Student: How does a small helical binder grip a surface where greasy side chains lie among polar groups and exposed backbone? Covering the former sheds water favorably, but burying the latter costs hydrogen bonds. The target is a leucine-rich repeat-containing N-terminal plant-type domain-containing protein from Pentapetalae.

Target: MNQLTGTIPGRIFTFPITNLQLQRNLFSGRIAPDGQVSIANVDLSYNRLSGEISPLFSTVQSLYLNNNRFTGQVPGSFVDRLLAANIQVLYLQHNFLTGIQIDPTAEIPVSSSLCLQYNCMVPPVQTPCPLKAGKQTARPTAQCN

Starting minibinder: MSPEEEARRIHRLAAAQLLRQPPRSREELRAMRADVRRAGRGDPEDDRRPERLFDERERRFEEAER

Structure prediction before any mutation:
């Protein structure tokens, strides 16, 4: 697997493809699609991506952003689509996210997987994370300044 | 980012994607090819690599239709 570096151009996310697999590289910087994301499955896990997550990604069926350096709030459109069973996978564990606006009593559809462990927040809902996400619900505070 | 550097990165990313998960249909392959070409010219080697991979995938679709 080649180790790609640098930023990801926003035009990549507008390509008319079903799956985009750029995981486990050394990509860095912010990501922002240049337009509508029609890609169903996007895997950008295990990179060095930073900044806030663009709400334009909320049209996906599966999104793997785990093990990056994303910050800020999870856009509300992801919550809406997750609860409507439009999103099947939303892996956000091991980032620096500070919040997600989801009712603690919300029932996440059984067909959907949300993982929020090891961010700069205590997840407001229990979620079925993969074993590799570990058991720590939040990052130590020292890592969140 | 300069247009040439952006094109170079798009071409390199397209080649990586073609190797990891090529499009499942000729329609998707051709549409992706058009988008990659629309990115313009970058570095000659980076320009040629996705084109070779697109050609290889097109041939596989042709063979499957026989």
């Amino acid at each position: 697997m080649n180790q790609l570096t640098g930023t990801i151009p926003g035009r990549i996310f507008t390509f008319p493809i079903t799956n985009l697999q750029l995981q486990r590289n050394l990509f860095s910087g912010r990501i922002a699609p240049d337009g509508q994301v029609s890609i169903a499955n996007v895997d950008l896990s295990y990179n060095r991506l930073s900044g806030e997550i663009s709400p334009l990604f909320s049209t996906v069926q599966s999104l793997y952003l785990n093990n990056n350096r994303f910050t800020g709030q999870v856009p509300g459109s992801f919550v809406d689509r997750l609860l409507a069973a439009n999103i099947q996978v939303l892996y956000l564990q091991h980032n620096f996210l500070t919040g997600i606006q989801i009712d603690p009593t919300a029932e996440i559809p059984v067909s959907s997987s949300l993982c929020l462990q090891y961010n700069c927040m205590v997840p407001p809902v229990q979620t079925p994370c993969p074993l590799k996400a570990g058991k720590q619900t939040a990052r130590p505070t020292a890592q969140c300044n | 980012m300069s247009p040439e550097e952006e094109a170079r990165r798009i071409h390199r990313l397209a080649a990586a994607q073609l190797l990891r998960q090529p499009p499942r249909s000729r329609e998707e392959l051709r549409a992706m090819r058009a988008d990659v070409r629309r990115a313009g010219r970058g570095d000659p080697e980076d320009d040629r690599r996705p084109e070779r991979l697109f050609d290889e995938r097109e041939r596989r679709f042709e063979e499957a239709e026989r």

Tutor: Every structure and outcome here comes from prediction, with no binding measured. Each mutant is compared with the current lead, initially the starting design, and all substitutions are in the binder.

Student: What does Arg12Leu + Ala39Gln do? Arg12, in the first helix, grazes target Leu4, and Ala39, in the second, grazes target Arg11.

Tutor: It is predicted to diminish binding. No reliable complex emerges, which such faint original contacts do not explain.

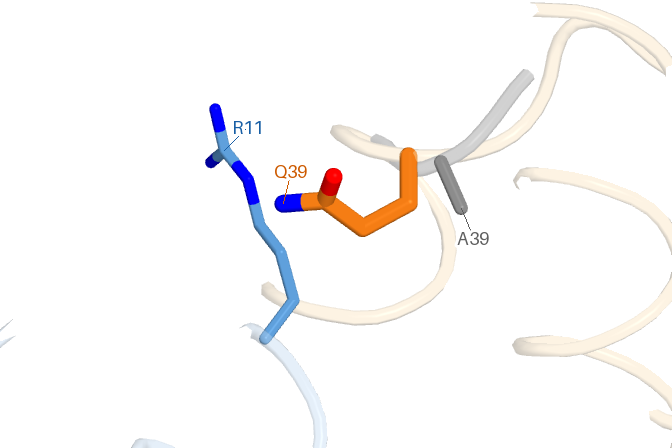
Ala39Gln beside target Arg11, with the old side chain gray, the new one orange and target residues blue, as in all close-ups. Only one of the repeated predictions is pictured each time, with dashes for its possible hydrogen bonds; a bond that most other predictions lack is treated as absent in the text.

Student: And Arg20Ser + Arg52Ile? Arg20, in the first helix, hydrogen bonds to target Gln23 and the backbone of Gln21 and Gln23. Arg52, in the third, has no lasting contact.

Tutor: Computed binding goes down sharply, and the binder's placement becomes uncertain. Serine is probably too short for those bonds, though Ile52 may contribute.

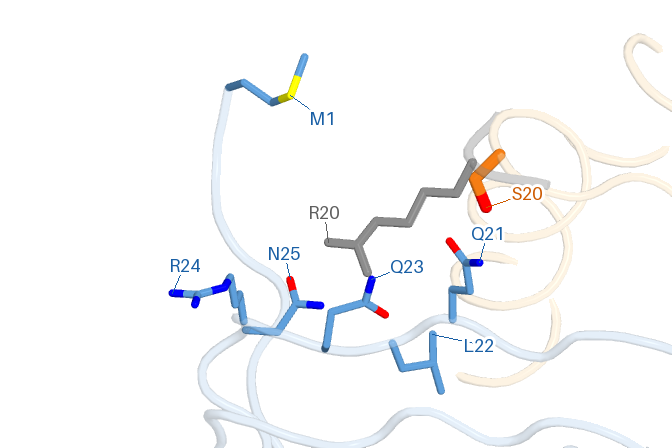
Arg20Ser near target Gln21, Leu22 and Gln23.

Student: What about Arg9Gln + Arg38Lys? Arg9, in the first helix, hydrogen bonds to target Thr7 and rests against Pro9. Arg38, in the second, brushes target Arg11.

Tutor: The pair is expected to enhance affinity and becomes the current lead. Gln9 bonds to the backbone of target Thr5 and Thr7, while the backbone of Lys38 bonds to target Arg11. An amide may suit that exposed loop, but neither substitution can claim the gain alone.

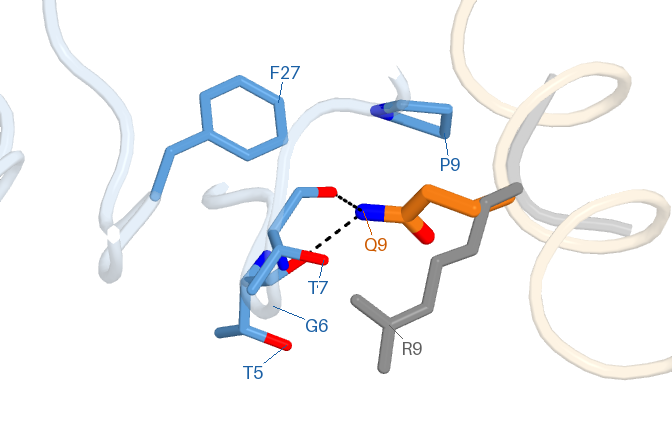
Arg9Gln with target Thr5, Thr7 and Pro9.

Student: How does Met1Leu + Arg20His fare? The terminal Met1 skims target Thr7, and Arg20 bonds to target Gln21 and Gln23.

Tutor: It is disfavored by the calculation. Leu1 still skims Thr7, but His20 gives up those hydrogen bonds and touches target Met1 instead. As with serine, arginine's reach seems to be missed.

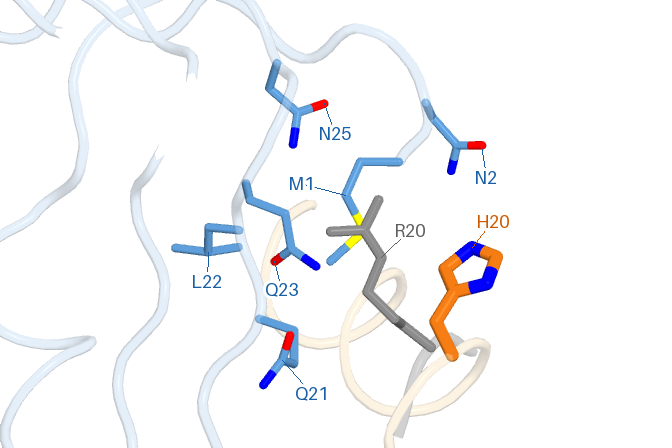
Arg20His with target Met1, Gln21 and Gln23.

Student: Consider Ile10Asn + Lys38Arg. Ile10, in the first helix, lies against target Pro9, Arg11 and Ile12, and Lys38 has its backbone bond to Arg11.

Tutor: Expected affinity falls steeply, with no dependable docking. The starting design accommodated Arg38, so suspicion falls on putting polar asparagine against a largely nonpolar patch.

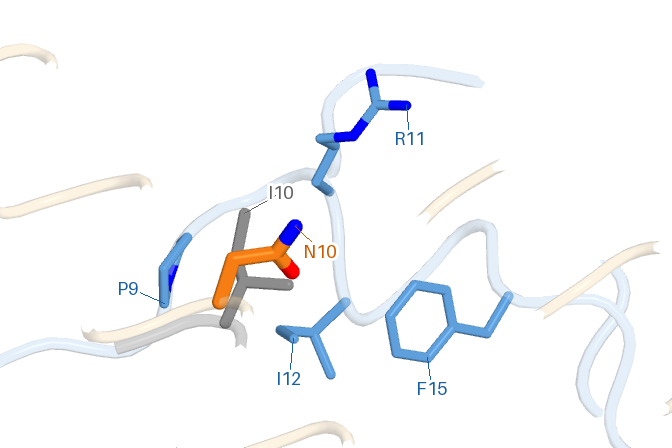
Ile10Asn among target Pro9, Arg11, Ile12 and Phe15.

Student: What of Pro23Arg + Glu28Leu? Pro23, in a loop, grazes target Ile17. Glu28, in the second helix, touches Ile17 and hydrogen bonds to target Thr18, including its backbone.

Tutor: The calculation strongly disfavors it and finds no convincing arrangement. Leucine's side chain cannot make those bonds, and losing proline could also loosen the loop.

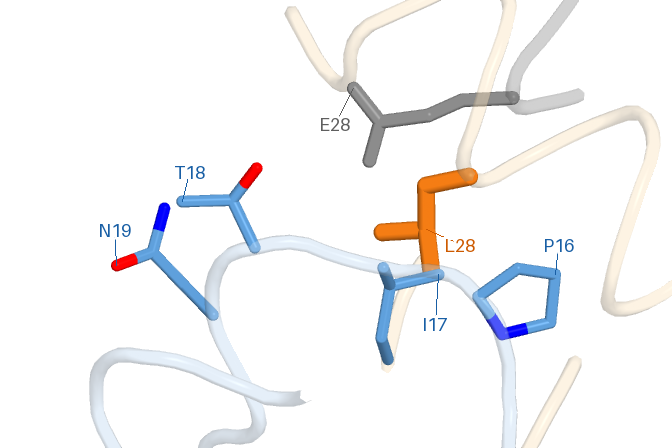
Glu28Leu, overlaid on the lead's pose, near target Ile17 and Thr18.

Student: And Met1Ser + Leu13Ala? Met1 skims target Thr7, while Leu13, in the first helix, nestles among target Ile8, Ile12, Leu22 and Phe27.

Tutor: This is predicted to diminish binding greatly, leaving the complex ill-defined. Alanine would leave that hydrophobic pocket underfilled, a likelier cause than the change at the terminus.

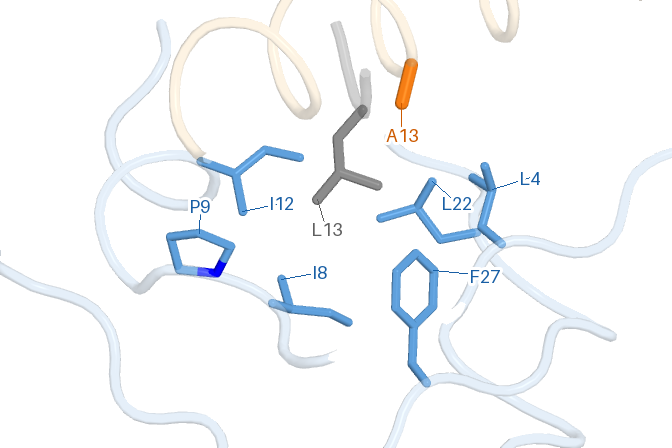
Leu13Ala amid target Ile8, Ile12, Leu22 and Phe27.

Student: What happens with Glu6Asp + Ile10Leu? Glu6, in the first helix, touches target Pro9 near the like-charged Asp34. Ile10 covers target Pro9, Arg11 and Ile12.

Tutor: Computed binding goes down. Leu10 adds target Phe15, but Asp6 only grazes Thr7 and Pro9. Binder Leu13 also loses target Ile8, and binder Gln17 loses Leu20 and its bond to the Gln21 backbone. Perhaps the helix seats differently.

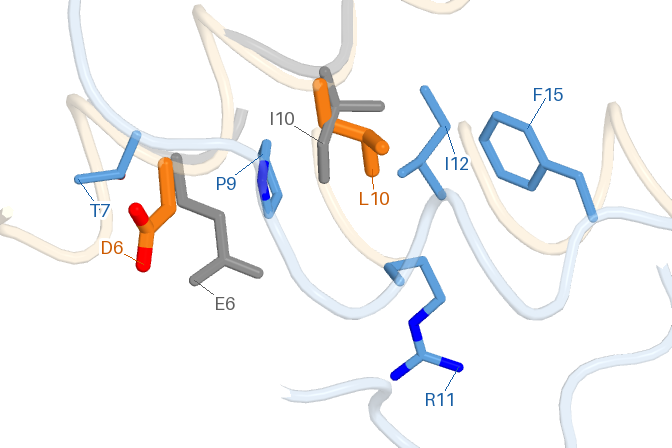
Ile10Leu + Glu6Asp with target Thr7, Pro9, Ile12 and Phe15.

Student: Take Ala39Leu alone, where alanine just reaches target Arg11.

Tutor: It is expected to reduce affinity. Leu39 presses against Arg11, while binder Ile10 trades target Ile12 for Phe15. Given the earlier glutamine mutant, extra bulk here may disturb the fit.

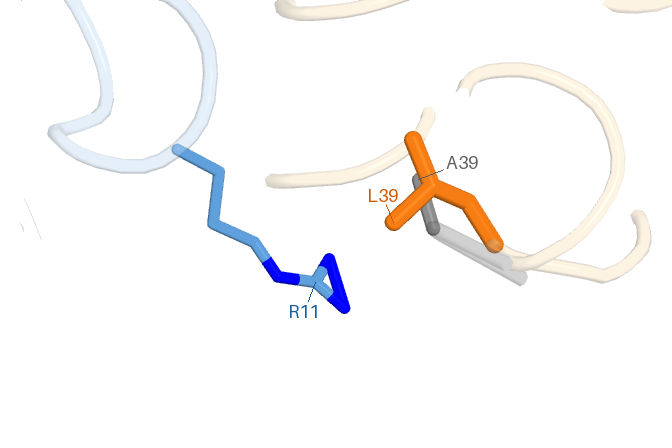
Ala39Leu beside target Arg11.

Student: How about Leu13Met + Glu28Trp? Leu13 fills the pocket by target Phe27, and Glu28 bonds to target Thr18.

Tutor: The mutant is heavily disfavored by the calculation, with no trustworthy binding mode. Methionine is hydrophobic but unbranched, and tryptophan is bulky and lacks a carboxylate. Either could be responsible.

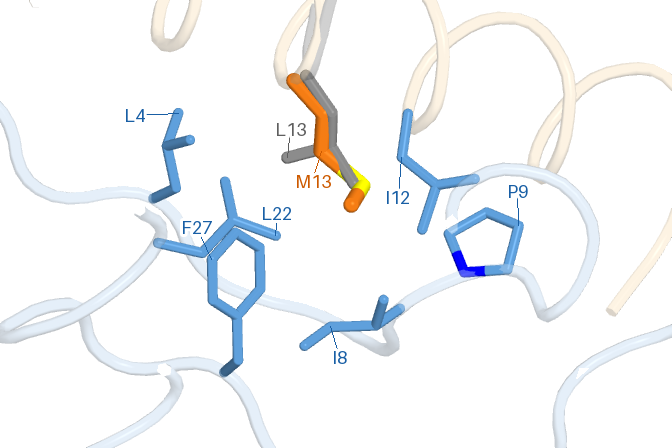
Leu13Met with target Ile8, Ile12, Leu22 and Phe27.

Student: And Leu13Gln by itself, in that pocket of target Ile8, Ile12, Leu22 and Phe27?

Tutor: Computed binding drops a long way, and the binder finds no settled position. This time the effect belongs to position 13. Together with alanine and methionine, it suggests that the pocket needs both leucine's nonpolar character and its shape.

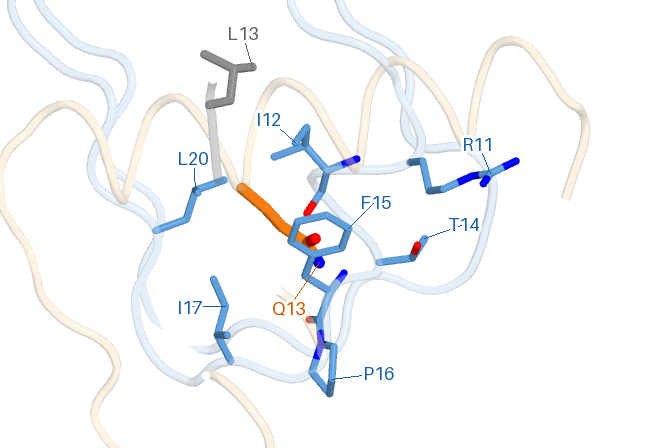
Leu13Gln, overlaid on the lead's pose, with target Ile12, Phe15 and Leu20.

Student: What does Gln21Leu + Met32Asp do? Binder Gln21, in a loop, touches target Asn19 and hydrogen bonds to target Gln21. Met32, in the second helix, covers target Phe15 and Ile17.

Tutor: It is expected to reduce affinity severely, and no credible complex forms. Aspartate would put charge against greasy side chains, while leucine forfeits a hydrogen bond.

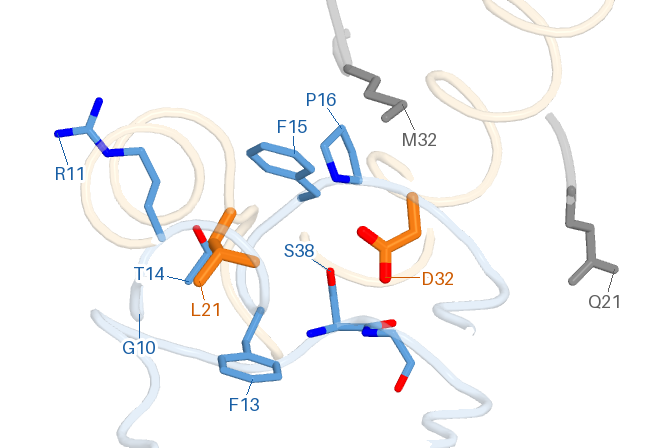
Met32Asp + Gln21Leu, overlaid on the lead's pose, with target Phe13, Phe15 and Pro16.

Student: And Gln17Met + Gln21Arg? Gln17, in the first helix, touches target Ile17 and Leu20 and bonds to the backbone of Asn19 and Gln21. Binder Gln21 contacts those last two residues too.

Tutor: This is predicted to boost binding, and it becomes the current lead. Met17 meets target Ile12, Phe15 and Leu20, while Arg21 lies along Asn19 and Gln21. Hydrophobic burial plausibly outweighs the lost hydrogen bonds, though the substitutions are not separated.

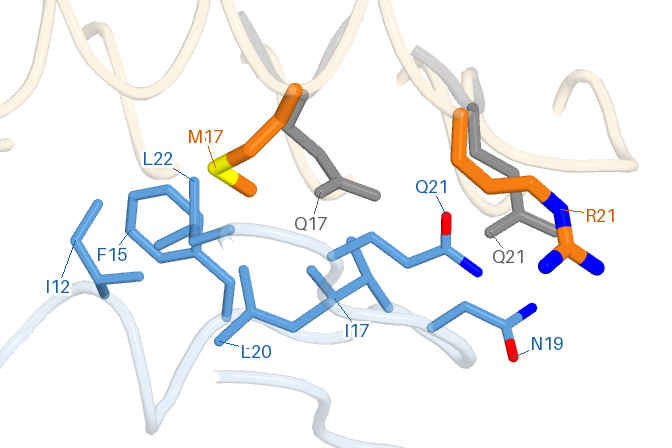
Gln17Met + Gln21Arg with target Ile12, Phe15, Asn19, Leu20 and Gln21.

Student: What about Lys38Glu? In this lead, the lysine only brushes target Arg11.

Tutor: Computed binding goes up substantially, making this the current lead. Glu38 forms a salt bridge with Arg11, so attraction probably replaces repulsion between positive charges. Elsewhere, binder Ile10 gains target Phe15, Met17 gains Leu22, and Asp35 settles against Arg11.

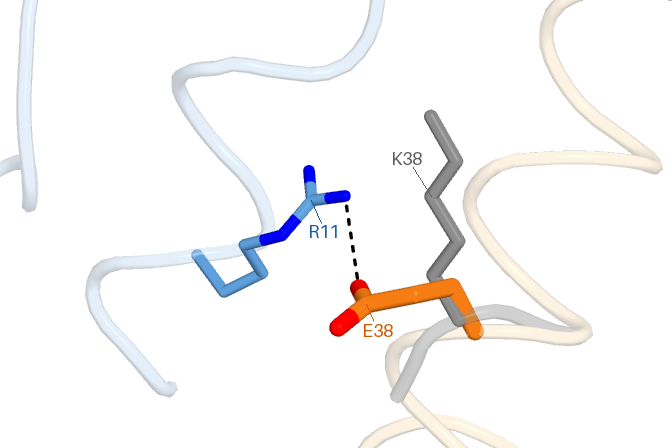
Lys38Glu beside target Arg11.

Student: How does Gln9Tyr + Glu28Arg turn out? Gln9 bonds to the backbone of target Thr5 and Thr7, and Glu28 to target Thr18.

Tutor: It is predicted to diminish binding drastically, with no clear docking. Tyrosine may be too bulky for that loop, and arginine cannot accept hydrogen bonds as glutamate does. Every replacement of Glu28 fares badly, but always alongside another substitution.

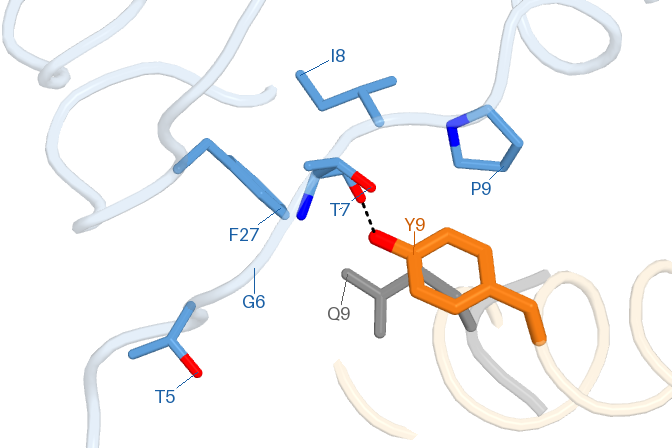
Gln9Tyr with target Thr5, Thr7 and Pro9.

Student: And Glu6Asn + Asp35Glu? Glu6 touches target Pro9 near Asp34. Asp35, in the second helix, forms a salt bridge with target Arg11 and contacts Phe15 and Pro16.

Tutor: Expected affinity falls markedly. Asn6 removes the like-charge pairing and Glu35 keeps its partners, but binder Glu38 loses its salt bridge, Met17 loses target Leu22, and Arg20 loses a bond to Gln23. The longer acid may compete with Glu38 for Arg11.

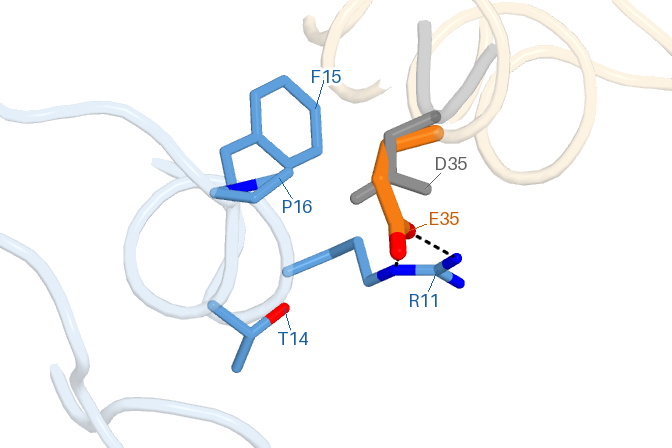
Asp35Glu with target Arg11, Phe15 and Pro16.

Student: What of Arg21Pro + Glu38Met? Arg21 lies along target Asn19 and Gln21, and Glu38 pairs with target Arg11.

Tutor: The calculation disfavors it by a wide margin. Pro21 keeps both neighbors, but Met38 hardly reaches Arg11, and the contacts of binder Ile10 with Phe15, Met17 with Leu22 and Arg20 with the Gln23 backbone disappear. Losing the salt bridge is a likely cause, though proline's rigidity may contribute.

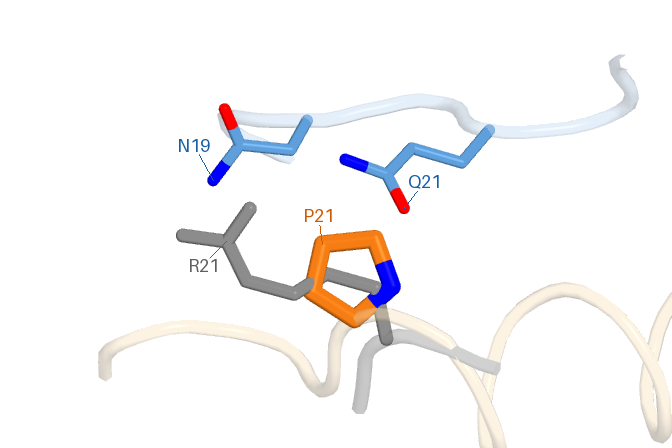
Arg21Pro with target Asn19 and Gln21.

Student: Which design comes out best overall?

Tutor: The one carrying Arg9Gln + Gln17Met + Gln21Arg + Arg38Glu relative to the start. Its predicted binding is far better, and its interface is modelled with confidence.

Final design: MSPEEEARQIHRLAAAMLLRRPPRSREELRAMRADVREAGRGDPEDDRRPERLFDERERRFEEAER

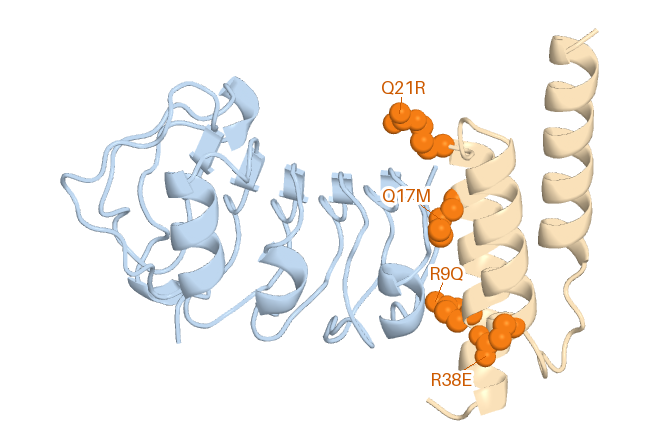
The whole final complex, with the target pale blue, the binder pale orange and side chains that differ from the start as orange spheres.

Student: So what does this target want from a binder?

Tutor: The predictions favor a hydrophobic center: binder Leu13 in the pocket of target Ile8, Ile12, Leu22 and Phe27, flanked by Ile10 and Met17, with Met32 on target Ile17 and Val36 on Phe15. Around it they favor polar side chains of suitable reach: Gln9 for the backbone of target Thr5 and Thr7, Arg20 for Gln23, and Glu28 for Thr18. Arg21 fits along target Asn19 and Gln21. Target Arg11 is best met by acids, Asp35 and Glu38, with the latter giving the clearest single gain.

They disfavor polar residues in the center, an underfilled pocket, a shorter residue at binder position 20, positive charge at 38 and bulk at 39. Much of this rests on paired substitutions, so the firmest guidance is to keep leucine at 13, glutamate at 38 and alanine at 39.